A phenylalanine on a loop of the target, near a pair of aspartates, is the landmark of this binding site. Beside it lies a helix that presents arginines and a glutamine, followed by a hydrophobic stretch of valine and leucines. The target is an anti-sigma factor antagonist from Micromonosporaceae, possibly a single domain of it, and the binder is a 64-residue helical minibinder. All structures and binding effects described here were inferred by computation, not observed.

Target sequence: MTLTTAVREWQLEVTATARPEGIRLRGEADIFTLPTLEIALEMLVGRANDATVDLRELTFIDVIGLRALARAAIHLRSRGRCLRLSGASRQIRRVLGLLGWAELFEFPC

Starting binder: NIREYIAGRILLYFFIIVDEAEETKDKEERKILVDFLKIMHNFLKDFLSEEAYNYLSDLIKELQ

Co-folded model of the target and the binder:
Amino acid sequence: MTLTTAVREWQLEVTATARPEGIRLRGEADIFTLPTLEIALEMLVGRANDATVDLRELTFIDVIGLRALARAAIHLRSRGRCLRLSGASRQIRRVLGLLGWAELFEFPC
Amino acid sequence: NIREYIAGRILLYFFIIVDEAEETKDKEERKILVDFLKIMHNFLKDFLSEEAYNYLSDLIKELQ
Repeated sequence: MTLTTAVREWQLEVTATARPEGIRLRGEADIFTLPTLEIALEMLVGRANDATVDLRELTFIDVIGLRALARAAIHLRSRGRCLRLSGASRQIRRVLGLLGWAELFEFPC
Repeated sequence: NIREYIAGRILLYFFIIVDEAEETKDKEERKILVDFLKIMHNFLKDFLSEEAYNYLSDLIKELQ
């Protein structure tokens, strides 16, 4: 057994999706992975289409990550478009509600 | 600042622990989880509006 297989560091993988158009997040969205998330969201907002962020493979997100999503939703809304959060956990929905940010998103069934 | 960052993480963990406390059937385990929620709740006092703070307080009361 070797110790060179270090504990997997927190990281975020972002995959483009087409049906529906958007991105899928896998891993953790926090201060350490925020630059990755922000770049992906900037590209998504730049397309100026309705978009979906798929959270089904996201294992953790903190308030900083949620704020980045909220900013993207505000930018899309300013262009008459919406940001959908697919697979948002009960905890995520409760925190968004507590912060007054839930109305910025659509939560598809 | 760092204190606000920590509070943001604690807020997410608070709801994770609430869900665990709702699911546990062992009264001693629930009491331990509720005590932990009370500690987290107190830490959050300076970072939440009065309405948000009271909402979390009500959740804790429902678990007792």

At the start, binder helix 1 made most of the contacts. Its Y5, R9, L12 and Y13 met the target's loop region around D30, I31, F60 and D62, while L11, F15, I16, D19 and E22 lay along the target helix from R90 to L98. From binder helix 3, A52 and Y55 touched target L98. Every edit below is to the binder, and each round was compared with the reference, the best design up to that point.

## Round 1: F15M/L56Y

The double edit F15M/L56Y ranked worse. In helix 1, F15 had rested against target Q91, R94, V95 and L98, whereas L56 in helix 3 only grazed L98. The variant could not be placed on the target with confidence. Giving up a rigid ring or crowding helix 3 with tyrosine could each be responsible, and this round did not separate them.

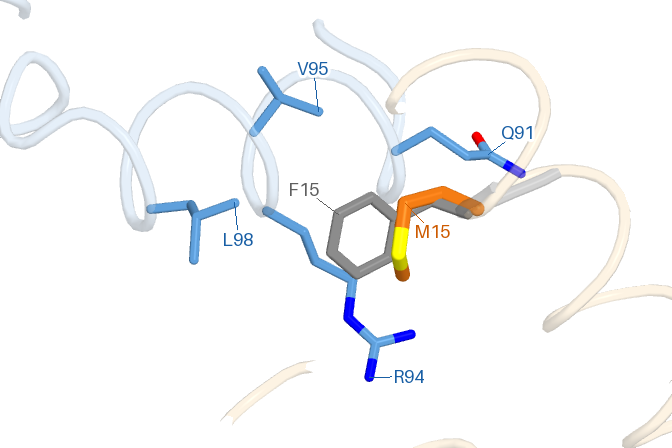
F15M laid onto the earlier design's pose near target Q91, R94, V95 and L98, with the old side chain gray, the new one orange and target residues blue. These views use one predicted model apiece and draw its polar contacts as dashes; some don't hold up in repeat predictions, and the text doesn't count them.

## Round 2: R9Y

With R9Y in helix 1, predicted affinity decreased. The arginine had formed salt bridges with target D30 and D62 while lying against F60. No reliable pose emerged for the tyrosine variant, which suggests that an aromatic ring cannot stand in for a positive charge beside these carboxylates.

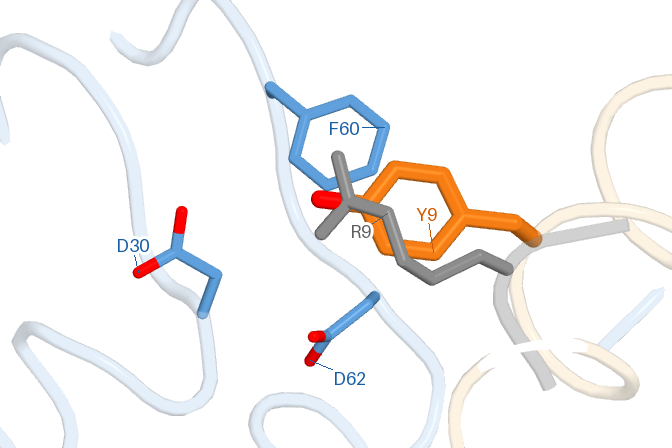
R9Y beside target D30, F60 and D62.

## Round 3: Y5H

Y5H was predicted to be tolerated, ranking about level with the reference. Near the start of helix 1, histidine leaned on target I31 and I64 just as tyrosine had, so the larger ring and its hydroxyl seemed dispensable. With no gain, the starting design remained the reference.

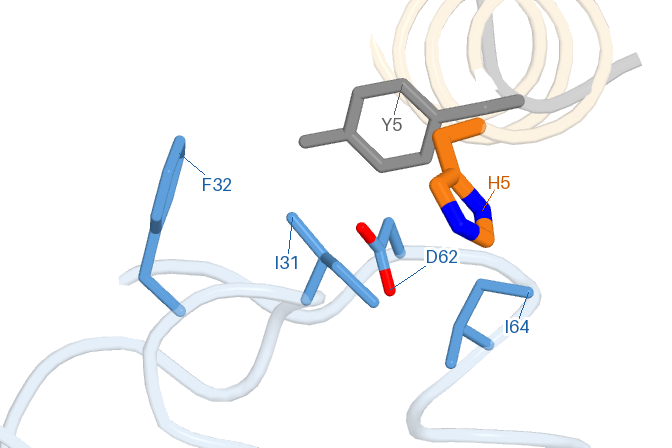
Y5H near target I31, F32, D62 and I64.

## Round 4: R9N

R9N underperformed in silico, and its placement on the target was uncertain. Asparagine is polar but short and neutral, so it cannot reproduce the salt bridges to target D30 and D62. Taken with R9Y, this pointed to a need for arginine's charge, and perhaps its reach.

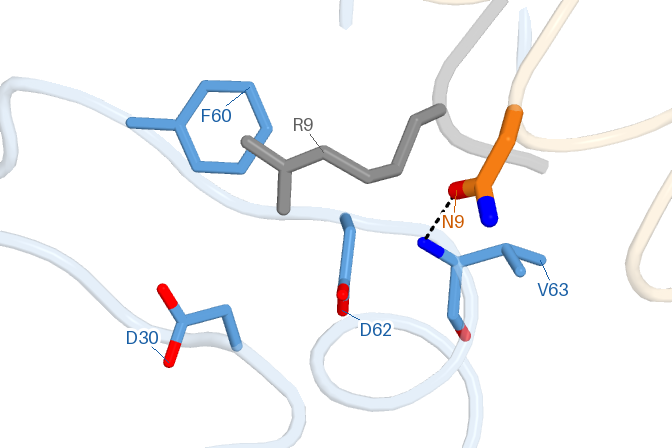
R9N near target D30, F60, D62 and V63.

## Round 5: A52Q

A52Q, in helix 3, was predicted to be advantageous and became the reference. Alanine had simply touched target L98. Glutamine kept that contact and added a hydrogen bond to the L98 backbone, plausibly anchoring this edge of the interface. The gain came even though binder R9 lost its salt bridge to target D62 in this model.

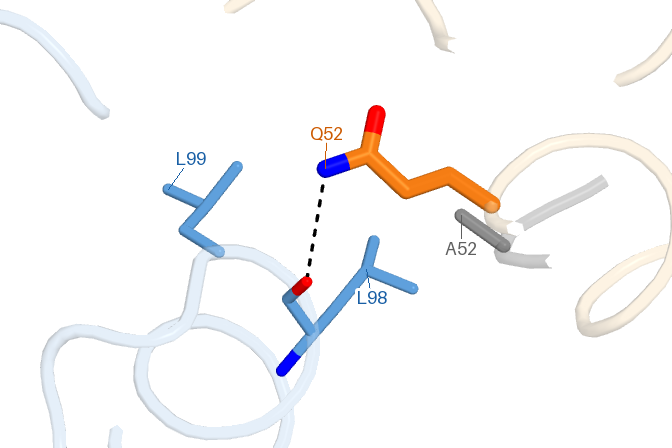
A52Q beside target L98 and L99.

## Round 6: Q52E

Q52E was predicted to be highly damaging. The reference's hydrogen bond to the backbone of target L98 gave way to a complex with no dependable pose. Glutamate has nearly the shape of glutamine, but it cannot donate a hydrogen bond to a backbone carbonyl, and it would bring a charge next to leucines. The charge is the likelier culprit, since alanine had also lacked the bond.

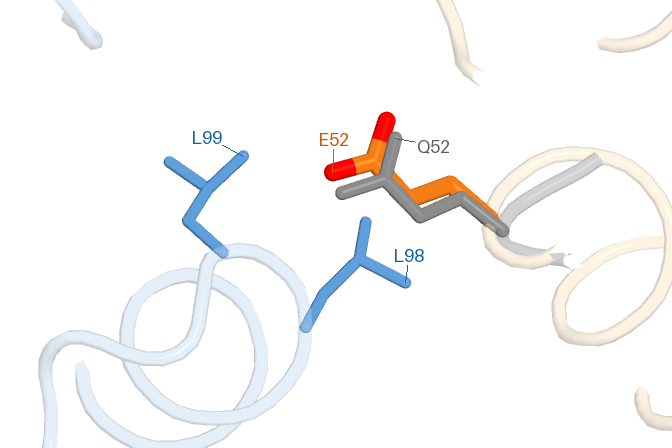
Q52E beside target L98 and L99.

## Round 7: D19N

Predicted affinity increased sharply with D19N, which joined A52Q in the reference. In helix 1, D19 had made salt bridges with target R90 and R94 and a hydrogen bond to Q91. Asparagine stayed against R90 and hydrogen-bonded to R94 instead.

The contacts alone do not explain why surrendering salt bridges was favored. One possibility is that a neutral amide costs less to shield from water, while neighboring binder E22 can still balance the arginines' charge.

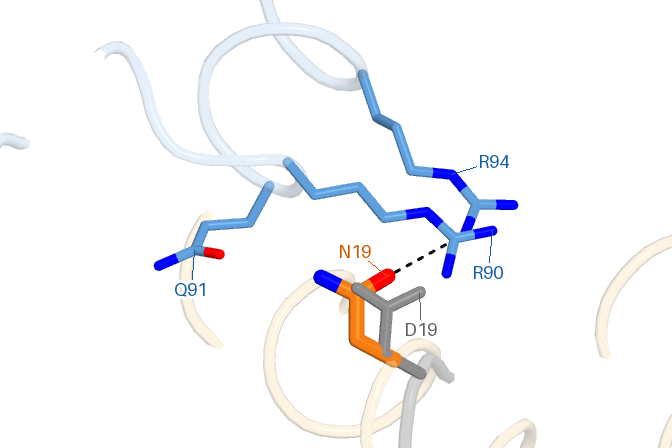
D19N among target R90, Q91 and R94.

## Round 8: F15D

F15D ranked far worse. The phenylalanine had covered target V95 and the side chains of Q91 and R94, and with aspartate no trustworthy arrangement was found. A short, charged group probably leaves that surface uncovered and is costly to bury, even near an arginine. Round 1 was also consistent with a preference for the ring, though it included another edit.

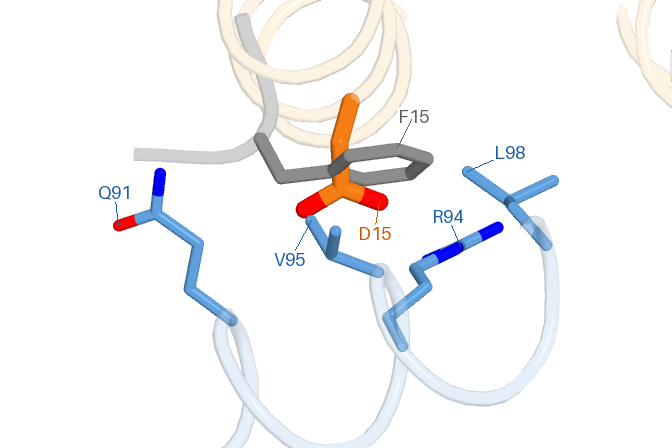
F15D facing target Q91, R94, V95 and L98.

## Round 9: E22N

E22N was expected to hurt substantially. Late in helix 1, E22 had formed salt bridges with target R90 and R94, and the asparagine variant had no well-defined binding pose. The change from acid to amide favored at position 19 did not transfer here. With that position already neutral, the arginines may have depended on E22 for a countercharge, although the shorter side chain could also matter.

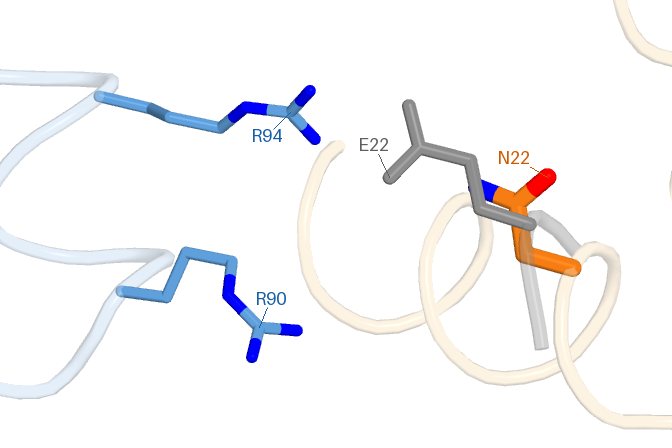
E22N near target R90 and R94.

## Round 10: E23D

E23D outperformed the reference in silico and was carried forward. The glutamate, also in helix 1, had made no persistent contact with the target, whereas aspartate formed a salt bridge with target R90. Since the charge was unchanged, the benefit probably came from geometry, with the shorter side chain holding its carboxylate where the arginine could meet it.

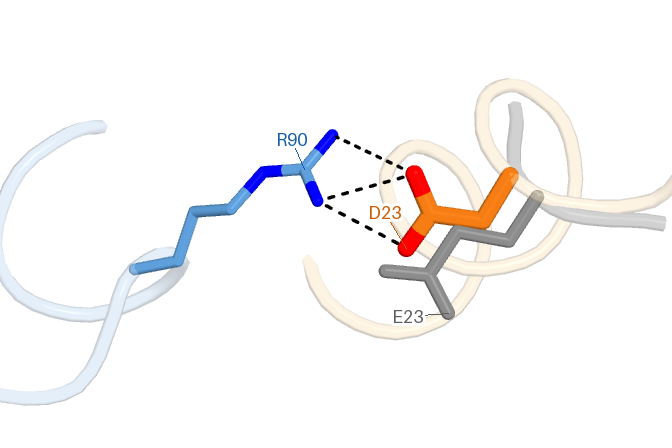
E23D beside target R90.

## Round 11: L12V

L12V lowered predicted affinity. From the middle of helix 1, leucine had spanned target F60, D62 and V95. Valine kept F60 and D62 and gained a backbone hydrogen bond to Q91, but no longer reached V95.

Nearby, binder L11 traded target V95 for L99, R9 stopped resting on D62, and F15 drew away from Q91. The smaller side chain seemed to loosen the center of the interface.

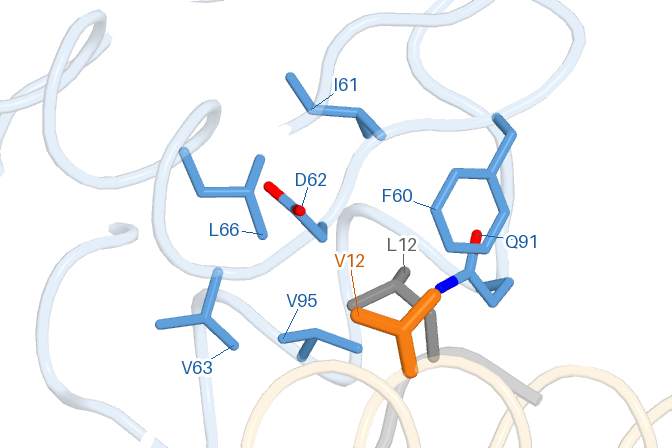
L12V in the pocket around target F60, D62, Q91 and V95.

## Round 12: Y5I/Y13I

The helix 1 pair Y5I/Y13I ranked better and entered the reference. Each isoleucine kept its tyrosine's partners: target I31 and I64 for position 5, and F60 for position 13. Binder L12 also gained contact with target Q91.

Compact aliphatic side chains may fit these hydrophobic surfaces more neatly and let the helix settle. Neither edit was tested alone, so the credit belongs to the pair.

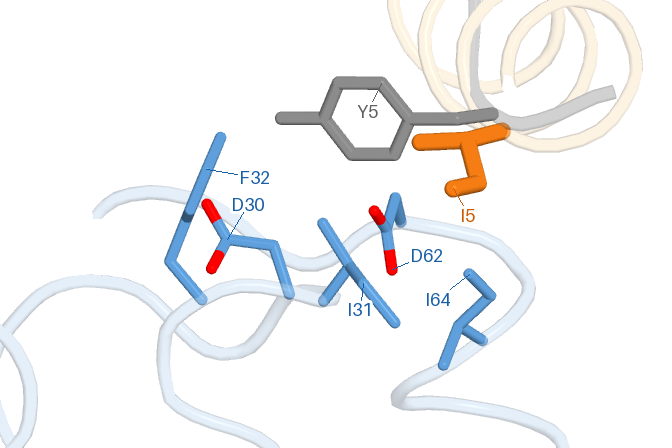
Y5I, one edit of the pair, near target D30, I31, F32, D62 and I64.

## Round 13: L12V/L48I

L12V/L48I underperformed by a wide margin in silico. In the reference, L12 now touched target F60, D62, Q91, I92 and V95. Valine picked up I61 but let go of Q91 and I92, and binder L11 lost V95. Position 48, in a binder loop, had no lasting target contact as either residue. The visible changes centered on position 12, but a contribution from L48I could not be excluded.

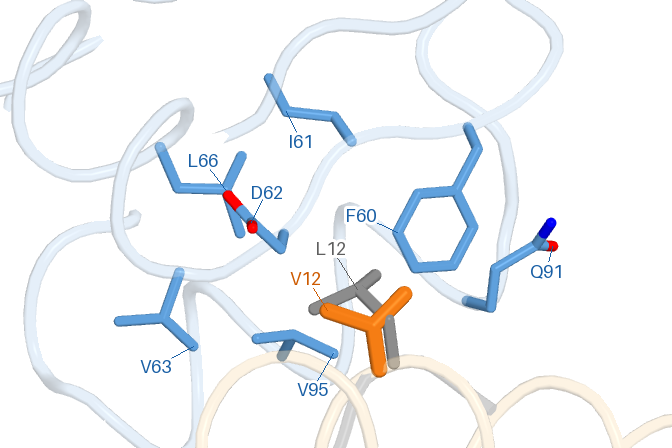
L12V, from the L12V/L48I variant, near target F60, I61, D62, Q91 and V95.

## Round 14: Y55K

For Y55K in helix 3, predicted affinity decreased steeply. Lysine still touched target L98, as tyrosine had, but helix 1 sat differently. Binder I5 lost target I31, L11 lost V95, and L12 lost F60 while gaining a backbone hydrogen bond to Q91. A flexible, charged side chain may be a poor cover for L98, and the distant changes suggest that the ring helped set the angle of the whole binder.

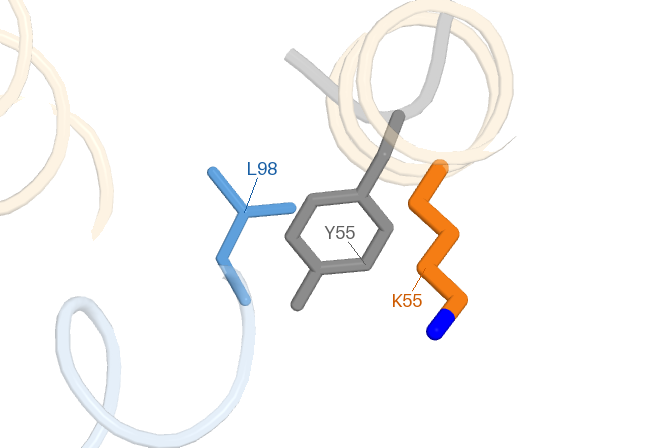
Y55K against target L98.

## Round 15: L12V

Tried alone on the updated reference, L12V was predicted to be severely damaging. Valine retained target F60 and D62 but lost Q91, I92 and V95. Binder L11 again left V95, and the salt bridge from binder E22 to target R90 disappeared.

L12V was therefore enough to produce a large predicted loss without L48I. Across its appearances, valine seemed too short to join the target's loop and helix as fully as leucine did.

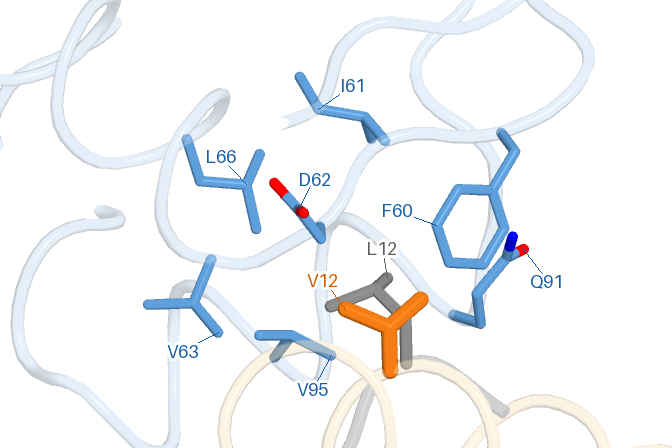
L12V between target F60 and D62 on one side and Q91 and V95 on the other.

## Round 16: E62S

E62S left predicted affinity essentially unchanged, and the reference stood. This binder position, near the end of helix 3, had no regular contact with the target before or after, so its charge apparently mattered little.

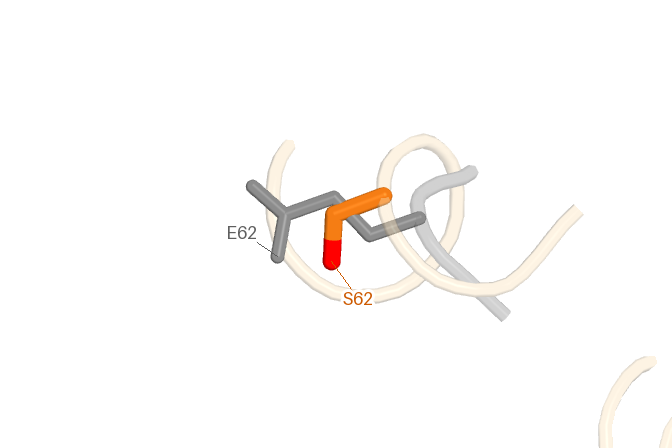
E62S, with no target residue close enough to be drawn.

## Round 17: I6R

I6R was expected to hurt considerably. Neither side chain at this helix 1 position engaged the target consistently. Even so, binder L11 lost target V95, and L12 lost F60 and I92 while gaining a backbone hydrogen bond to Q91. Direct contacts do not account for the result. Arginine may have disturbed the binder's own packing or repelled nearby binder R9, shifting the helix.

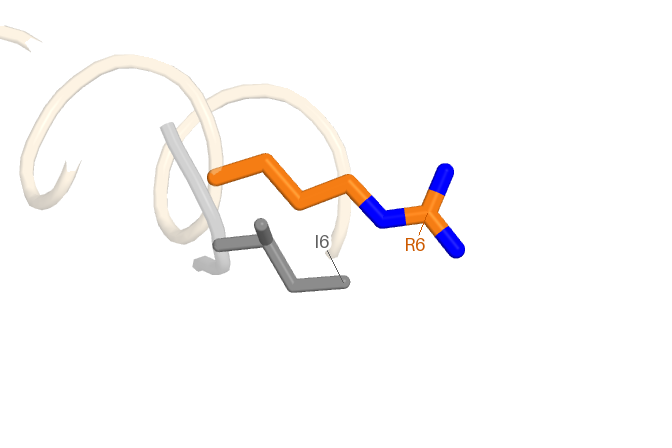
I6R, with no target residue near enough to show.

## Round 18: K61R

K61R was predicted to be neutral and was not kept. Both residues are positively charged, and neither settled against the target from this spot in helix 3, so the interface had little reason to respond.

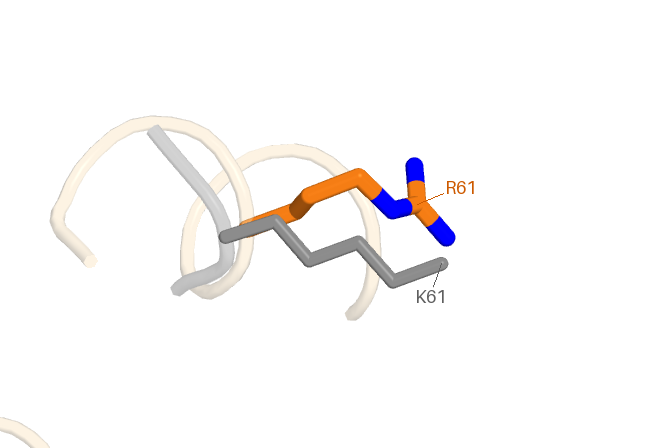
K61R, with no target residue in range.

## What the target asks of a binder

The best design was the reference established in round 12, carrying Y5I/Y13I/D19N/E23D/A52Q. It ranked far better than the start, and its interface was predicted with confidence.

Final binder: NIREIIAGRILLIFFIIVNEAEDTKDKEERKILVDFLKIMHNFLKDFLSEEQYNYLSDLIKELQ

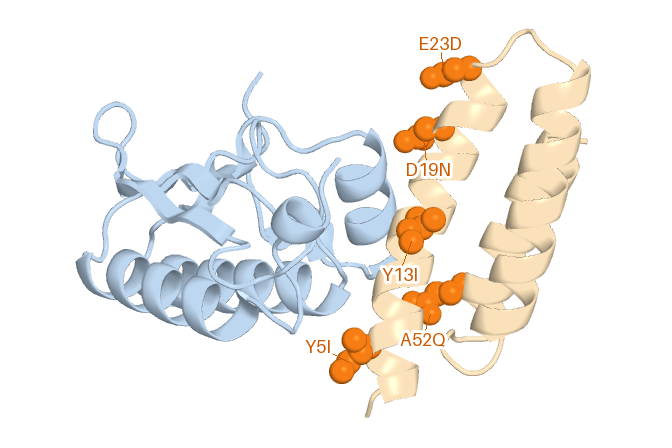
The whole final complex, with the target pale blue, the binder pale orange and side chains that differ from the start as orange spheres.

The predictions favor a hydrophobic center on binder helix 1, with leucine at position 12 joining target F60 to I92 and V95, and phenylalanine at 15 covering Q91, R94 and V95. Binder L11 and I16 flanked these residues but were never varied. Isoleucines at 5 and 13 were favored together, against target I31, I64 and F60.

Around that center, the predictions favor precisely placed polar groups. Binder R9 paired with target D30 and D62, both salt bridges being present in the final model. Target R90 and R94 were best met by a neutral N19 with acidic E22 and D23. On binder helix 3, Q52 bonded to the backbone of target L98, while Y55 and L56 covered that leucine.

The changes predicted to hurt were shortening L12, neutralizing R9 or E22, and putting aspartate at 15, glutamate at 52 or lysine at 55. Binder positions 61 and 62 accepted the edits tried, but I6R suggests caution even where a side chain does not touch the target.